Interviewer: The target is the flagellar protein FliT from unclassified Bdellovibrionales: MFDRASYLIMRHLEFLNLLCEVSRLIIKYATKQDVDRVSLESANRDKIINILIGFHDQINQLFKNSAKENLKSLGLDEILKTWAFESEQKIAYIQELDVKILELLNQEKQKTKEDIQNVFLNRQKFGGYNLHNVK

The starting minibinder is: MKNQLQRFEKSYLRILRQNAVILFILFVVDFVRFALDDIDDGDDHDDENEEEGYEFAKKMEKFLDSVFQILFFFLSDYDDDDDDE

The two are predicted to dock like this:
């Protein structure tokens, strides 16, 4: 019981760390406007999140199989408190990174919209449709 | 430009969905922490400990079932069987 709980919590925290790392990579590639790498790493985030849910389910089954008194007597309450504290800190950090990721992606959308508008306005200023400048 | 705009939009929506799922994971962690704090406050060894353990497990089961239902709904786009990218 104690060894399995420790393993599940360690693995859950390791995948939270990996989620942090992938999120930092998304920021890096969004800053470089590398949409292909952003798409790849965001798909990797999906895979990591699914793994986290799997560990969460296994941790949930430990709760279902344990009475309140067994949690204290086995020291599981201390391990779970450590897990909760570490997970809350890592998730809070990921939420901060996600604000930045969404901001970067929205900025790139707005820049692309402005570039399209500038091309259209330049056609109007030159008094004609200029197909050669579209490419 | 339009293709790049659509690809950034797709990534934006994916990150937004993932953010929601990560937030629900946090809710589960917070619920466990709250339940563990309840155990610490109940430091008396009265005869009701077995009933409190049953109610704790029942609350945890109900909460986690609800969270997993919500997470499964948000993860519907995660299915690798849909590979028409």
């Amino acid at each position: 019981m104690f060894d399995r709980a420790s393993y599940l919590i360690m693995r859950h925290l390791e995948f939270l760390n990996l989620l942090c790392e992938v999120s930092r990579l998304i920021i890096k590639y969004a800053t470089k406007q590398d949409v292909d790498r952003v798409s790849l790493e965001s798909a990797n985030r999906d895979k990591i999140i699914n793994i986290l849910i799997g560990f969460h389910d296994q941790i949930n089954q430990l709760f279902k199989n344990s009475a309140k008194e067994n949690l204290k007597s086995l020291g599981l309450d201390e391990i779970l408190k450590t897990w909760a504290f570490e997970s809350e800190q890592k998730i809070a950090y990921i939420q901060e990174l996600d604000v930045k990721i969404l901001e970067l992606l929205n900025q790139e959308k707005q820049k692309t919209k402005e570039d399209i508008q500038n091309v259209f306005l330049n056609r109007q200023k030159f008094g004609g449709y200029n197909l050669h400048n579209v490419k | 430009m339009k293709n790049q705009l659509q690809r950034f939009e797709k990534s934006y929506l994916r990150i937004l969905r993932q953010n929601a799922v990560i937030l629900f994971i946090l809710f589960v962690v917070d619920f466990v922490r709250f339940a563990l704090d309840d155990i610490d406050d109940g430091d008396d060894h009265d005869d009701e400990n077995e009933e409190e353990g049953y109610e704790f497990a029942k609350k945890m089961e109900k909460f986690l079932d609800s969270v997993f239902q919500i997470l499964f709904f948000f993860l519907s786009d995660y299915d690798d069987d849909d590979d028409d990218e």

Designer: Every structure and binding outcome here is a computational prediction, not a measurement.

Interviewer: The first mutant combines Arg33Ser, Gly42Tyr and Phe56Val. Binder Arg33 forms a salt bridge with target Glu88, loop residue Gly42 has no stable partner, and Phe56 rests on target Leu71. How does it stack up?

Designer: Roughly level in predicted binding, so the parent sequence stays. Both contacts disappear, suggesting neither is essential, and Tyr42 only grazes target Lys68.

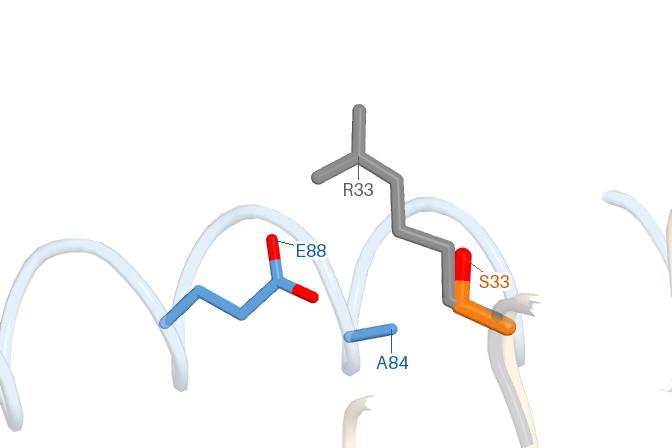
Arg33Ser beside target Ala84 and Glu88, with the old side chain gray, the new one orange and target residues blue. Each close-up shows one of several predicted models, with close polar atoms joined by dashes; the text counts only contacts that most of the models share.

Interviewer: In the binder's loops, Asp43 has no steady target contact and Tyr78 touches target Asp46. Could Asp43Asn with Tyr78Trp boost binding?

Designer: No, predicted binding stays level, and neither is kept. Neither new residue holds onto FliT, so the tyrosine contact looks dispensable.

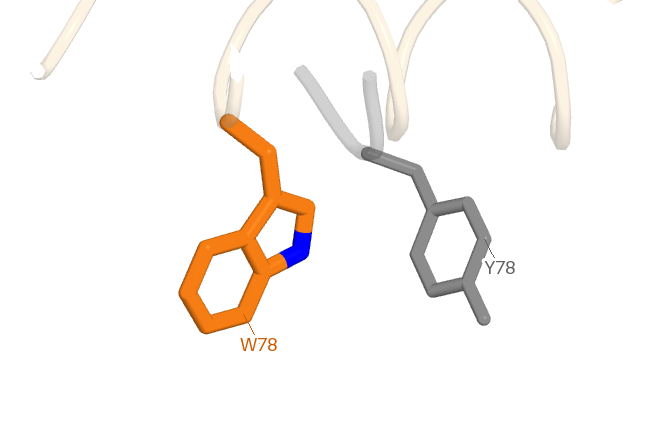
Tyr78Trp, with the old binder laid onto the new pose.

Interviewer: Do Ile25Asn, Asp30Ala and Phe68Ile push affinity up or down? Binder Ile25 brushes target His56 and Ile91, Asp30 sits near like-charged target Glu88, and Phe68 covers target Ile53, His56, Asp57 and Asn60.

Designer: Down, by prediction, so all are dropped. The mutant cannot be placed reliably on FliT. Losing hydrophobic surface may hurt, but no single mutation can be blamed.

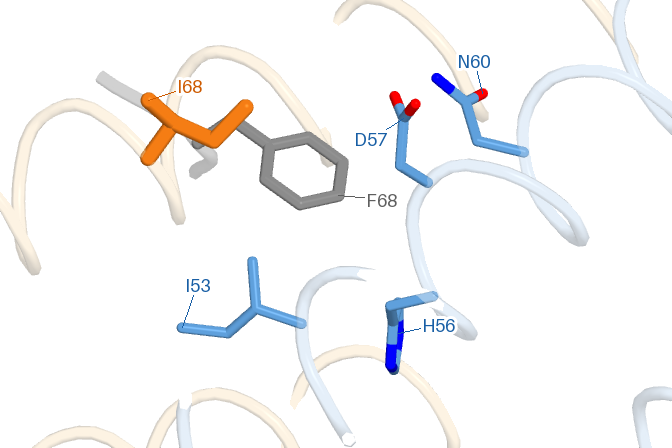
Phe68Ile laid onto the earlier pose, with target Ile53, His56, Asp57 and Asn60.

Interviewer: Ser11, in the binder's first helix, skims target Val38, Ser39, Ser42 and Leu105. How does Ser11Ile compare with the parent sequence?

Designer: Ahead in predicted binding, so it becomes the parent sequence. Isoleucine settles against target Val38, Ser39 and Leu105, probably filling a largely hydrophobic space that small, polar serine leaves open.

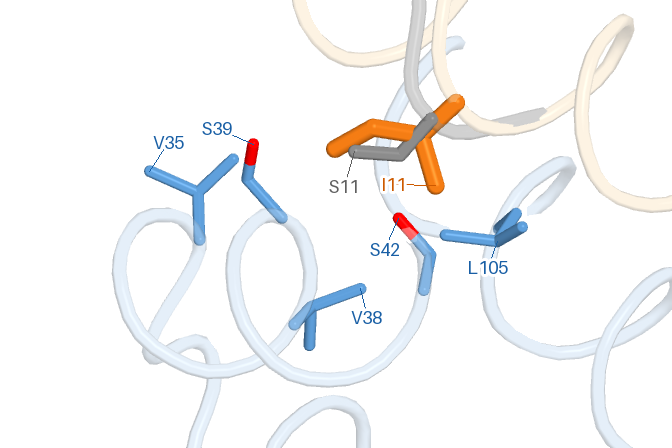
Ser11Ile among target Val35, Val38, Ser39, Ser42 and Leu105.

Interviewer: Could Arg7Leu with Ile25Met strengthen binding? Binder Arg7 touches target Val35 and pairs with Asp36, while Ile25 grazes target Leu52 and Ile91.

Designer: No, modelled binding is about the same, and neither is kept. Leu7 retains only target Val35, while Met25 reaches target Leu52 and His56. Added packing may offset the lost salt bridge.

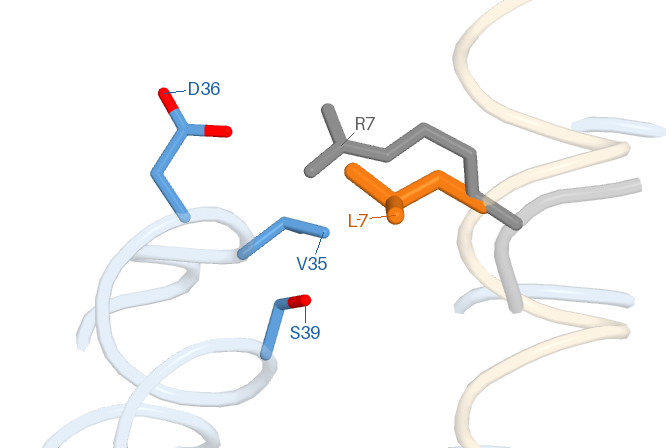
Arg7Leu near target Val35, Asp36 and Ser39.

Interviewer: Which way do Lys2His, Phe68Tyr and Phe72Val move affinity? Binder Lys2 brushes target Ile116, while the second helix's Phe68 and Phe72 meet target His56 and Ile53, respectively.

Designer: Neither way, the prediction suggests, so the parent sequence stands. Tyr68 lies against target Asp57, while His2 and Val72 lack stable contacts. These positions seem tolerant of such changes.

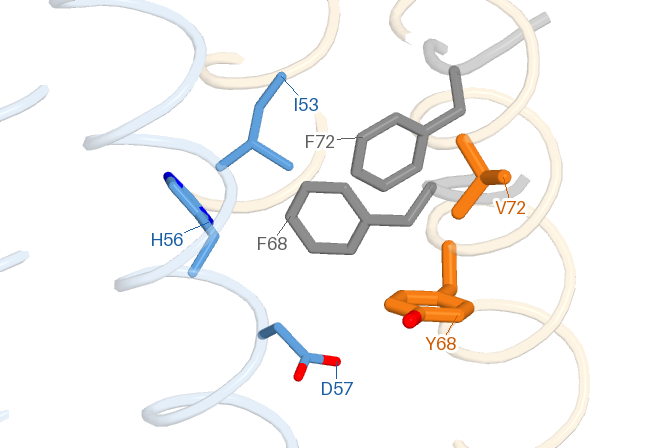
Phe68Tyr and Phe72Val with target Ile53, His56 and Asp57.

Interviewer: Binder Asp40 pairs with target Lys72 and Lys81 but lies near the target's negative Asp77. How does Asp40Thr stack up?

Designer: Roughly level in predicted binding, and it is set aside. Threonine touches target Asp77 and hydrogen-bonds to Lys81, perhaps giving up attraction and repulsion in similar measure.

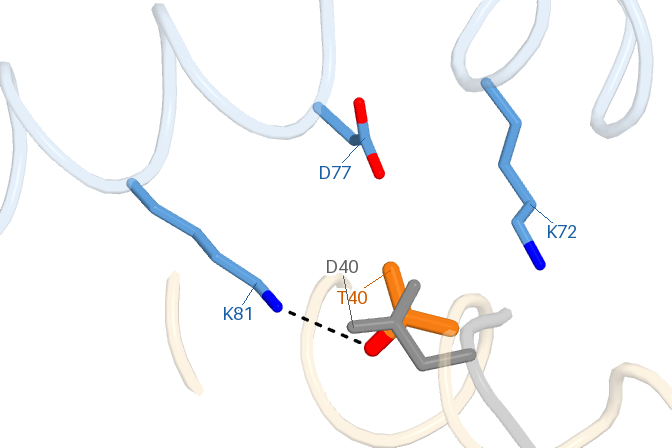
Asp40Thr beside target Lys72, Asp77 and Lys81.

Interviewer: Could Leu5Phe, Arg17Glu and Leu75Met boost affinity? Binder Leu5 contacts target Lys109, Thr112, Lys113 and Ile116, Arg17 pairs with target Asp46, and Leu75 touches target Ile53.

Designer: No, computed binding stays level, so none is kept. Phe5 retains target Lys109 and Thr112, and Met75 adds target Asn50. Glu17 loses the salt bridge, possibly tolerable because binder Arg14 still pairs with target Asp46.

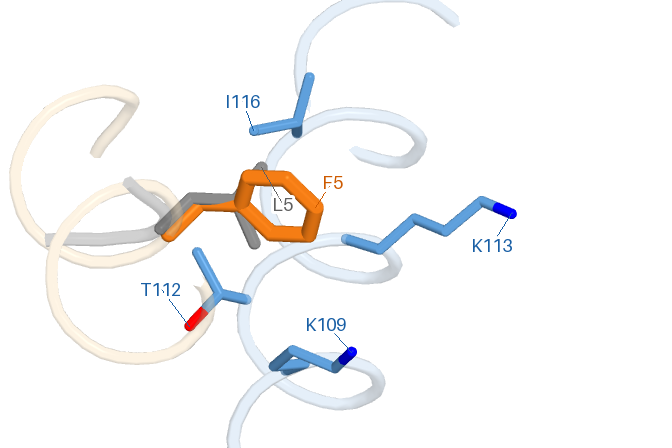
Leu5Phe with target Lys109, Thr112, Lys113 and Ile116.

Interviewer: I'd welcome your opinion on Val29Ile with Val32Ile. Both first-helix valines touch target Trp83, and Val29 also meets target Ala84 and Ser87. Up or down?

Designer: Predicted affinity goes up, and both join the parent sequence. Ile29 contacts target His56, Trp83, Ala84 and Glu88, while Ile32 spans target Phe63 and Trp83. Slightly longer hydrophobic side chains probably fill this aromatic patch better, though their contributions cannot be separated.

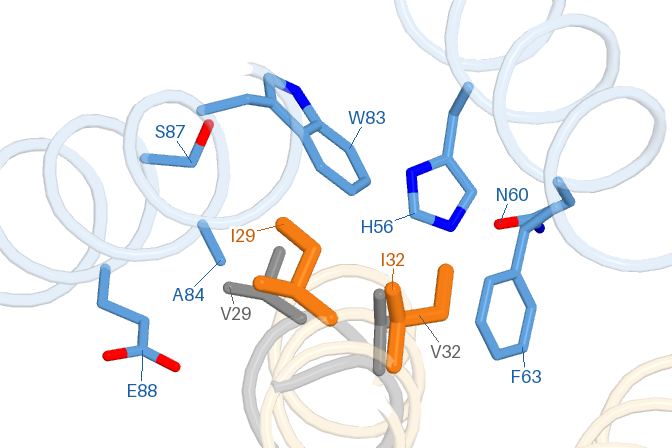
Val29Ile and Val32Ile with nearby target residues, including His56, Phe63 and Trp83.

Interviewer: How does Ile29Arg with Leu36Tyr compare? It replaces that new isoleucine and a leucine lying against target Phe63, Asp77, Leu80 and Lys81.

Designer: Far behind in predicted binding, so both are dropped. Arg29 gains hydrogen bonds to target Ser87 and the Ala84 backbone, plus a salt bridge to Glu88. Tyr36 touches target Leu71, Asp77 and Leu80, but binder positions 32 and 36 both lose target Phe63. Burying a charge, adding bulk or both may outweigh the polar gains.

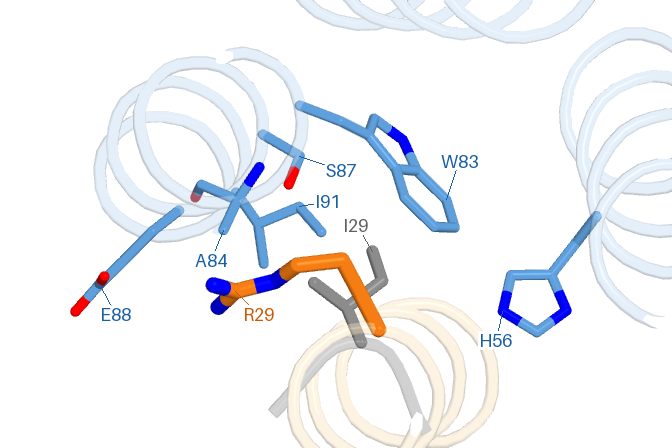
Ile29Arg with nearby target residues, including Trp83, Ala84, Ser87 and Glu88.

Interviewer: Could Leu5Ile, Glu9Lys and Glu51Lys improve binding? Binder Leu5 rests on target Lys109 and Lys113, Glu9 pairs with that Lys109, and Glu51 skims target Lys68.

Designer: No, predicted binding stays level, and none is kept. The binder shifts position and all three lose contact, so the contacts don't explain the result.

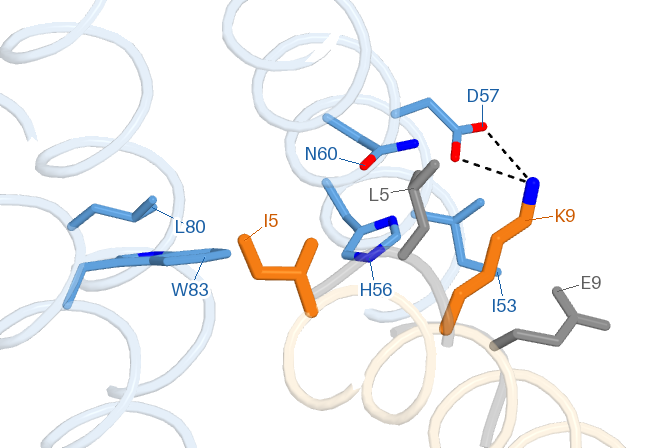
Leu5Ile and Glu9Lys, with the old binder laid onto the new pose, and target Ile53, His56, Asp57, Asn60, Leu80 and Trp83.

Interviewer: Midway along the binder's first helix, Ile22 nestles against target Leu19, Ile49 and Ile91. Does Ile22Tyr push affinity up or down?

Designer: Down in the prediction, so isoleucine stays. Tyrosine hydrogen-bonds to target Arg45 and touches Ile49, Ile91 and Ile94, but loses Leu19. Binder residues 5, 7 and 12 also lose contacts, suggesting that the large, polar-tipped ring fits this hydrophobic pocket poorly and disturbs packing along the helix.

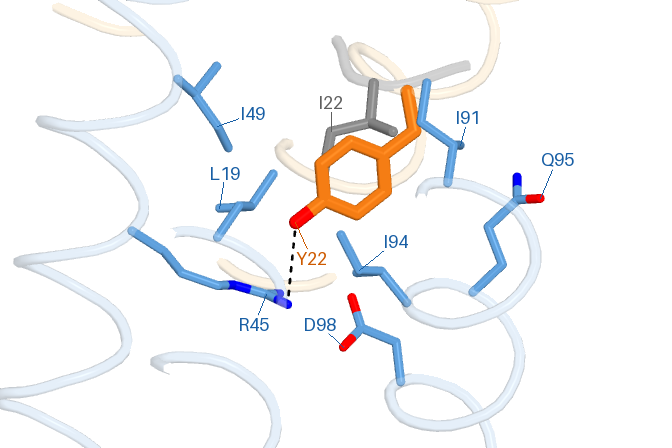
Ile22Tyr with nearby target residues, including Leu19, Arg45, Ile49, Ile91 and Ile94.

Interviewer: How do Phe8Ile, Val28Asp and Asp40Thr stack up together? Binder Phe8 contacts target Val35, Glu108 and Lys109, Val28 touches target His56, and Asp40 pairs with target Lys81 near Asp77.

Designer: Ahead in modelled binding, and all enter the parent sequence. Ile8 keeps the same partners, Asp28 hydrogen-bonds to target His56 and Asn60, and Thr40 to target Lys81, which also pairs with binder Asp37. Asp40Thr alone is level in an earlier background, so the other mutations or the combination probably matter.

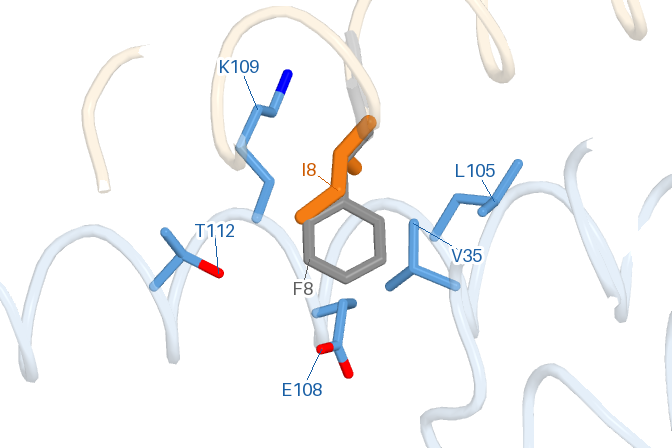
Phe8Ile among target Val35, Leu105, Glu108, Lys109 and Thr112.

Interviewer: Could Asp28Phe boost binding, replacing that partner of target His56 and Asn60?

Designer: No, it is predicted to reduce binding, so aspartate stays. Phenylalanine still touches target His56 but cannot form either hydrogen bond, suggesting that polar pairing counts for more than bulk here.

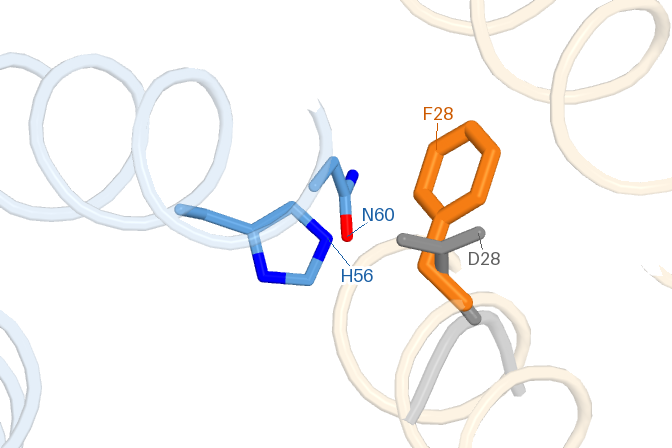
Asp28Phe beside target His56 and Asn60.

Interviewer: Where do Gln4Ile and Arg33Trp take affinity? Binder Gln4 touches target Val35, while Arg33 meets target Ala84 and pairs with Glu88.

Designer: In neither direction, by prediction, so both are left out. Ile4 keeps target Val35, and Trp33 lies across target Lys81, Ala84 and Phe85, perhaps substituting packing for the salt bridge.

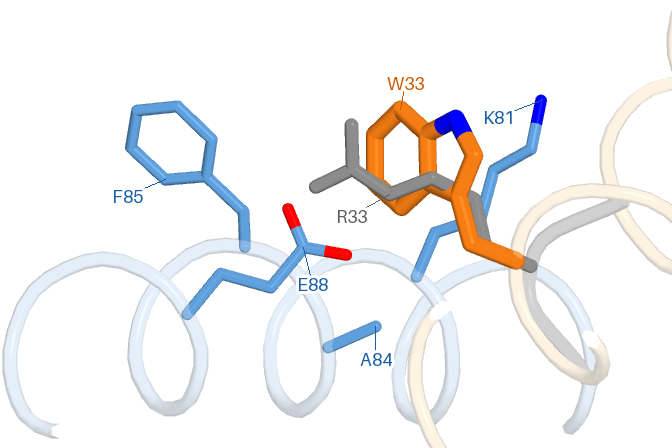
Arg33Trp with target Lys81, Ala84, Phe85 and Glu88.

Interviewer: Binder loop residue Asp80 has no lasting contact with FliT. How does Asp80Glu compare?

Designer: Roughly level in predicted binding, and it isn't kept. Glutamate has the same charge and no stable partner either, which probably explains it.

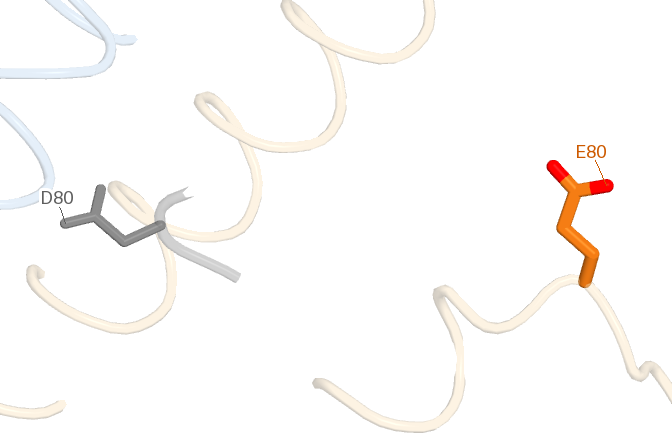
Asp80Glu, with the old binder laid onto the new pose.

Interviewer: Which design is best overall?

Designer: The one carrying Phe8Ile, Ser11Ile, Val28Asp, Val29Ile, Val32Ile and Asp40Thr. It is predicted to bind far better than the start, with a confidently modelled interface: MKNQLQRIEKIYLRILRQNAVILFILFDIDFIRFALDDITDGDDHDDENEEEGYEFAKKMEKFLDSVFQILFFFLSDYDDDDDDE

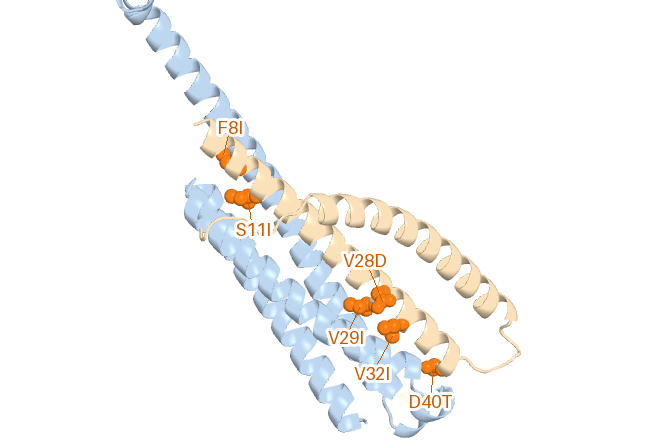
The final complex, with the target pale blue, the binder pale orange and mutated side chains as orange spheres.

Interviewer: What does FliT want from a binder?

Designer: The predictions favor one long helix with a closely fitting hydrophobic face. That means isoleucine at binder position 11 for target Val38 and Leu105, at 22 for target Leu19, Ile49 and Ile91, and at 29 and 32 around target Trp83, with leucine at 36 near target Phe63.

They also favor a small hydrogen-bonding residue, aspartate, at 28 for target His56 and Asn60. Binder Arg14 and Gln18 bond with target Ser42 and Asp46, and binder Asn19 with target Gln95 and Asp98, though no mutant tests those three. Position 33 and the sampled loop positions appear permissive.

The predictions disfavor tyrosine at 22, phenylalanine at 28, the combination of Ile25Asn, Asp30Ala and Phe68Ile, and especially arginine at 29 together with tyrosine at 36.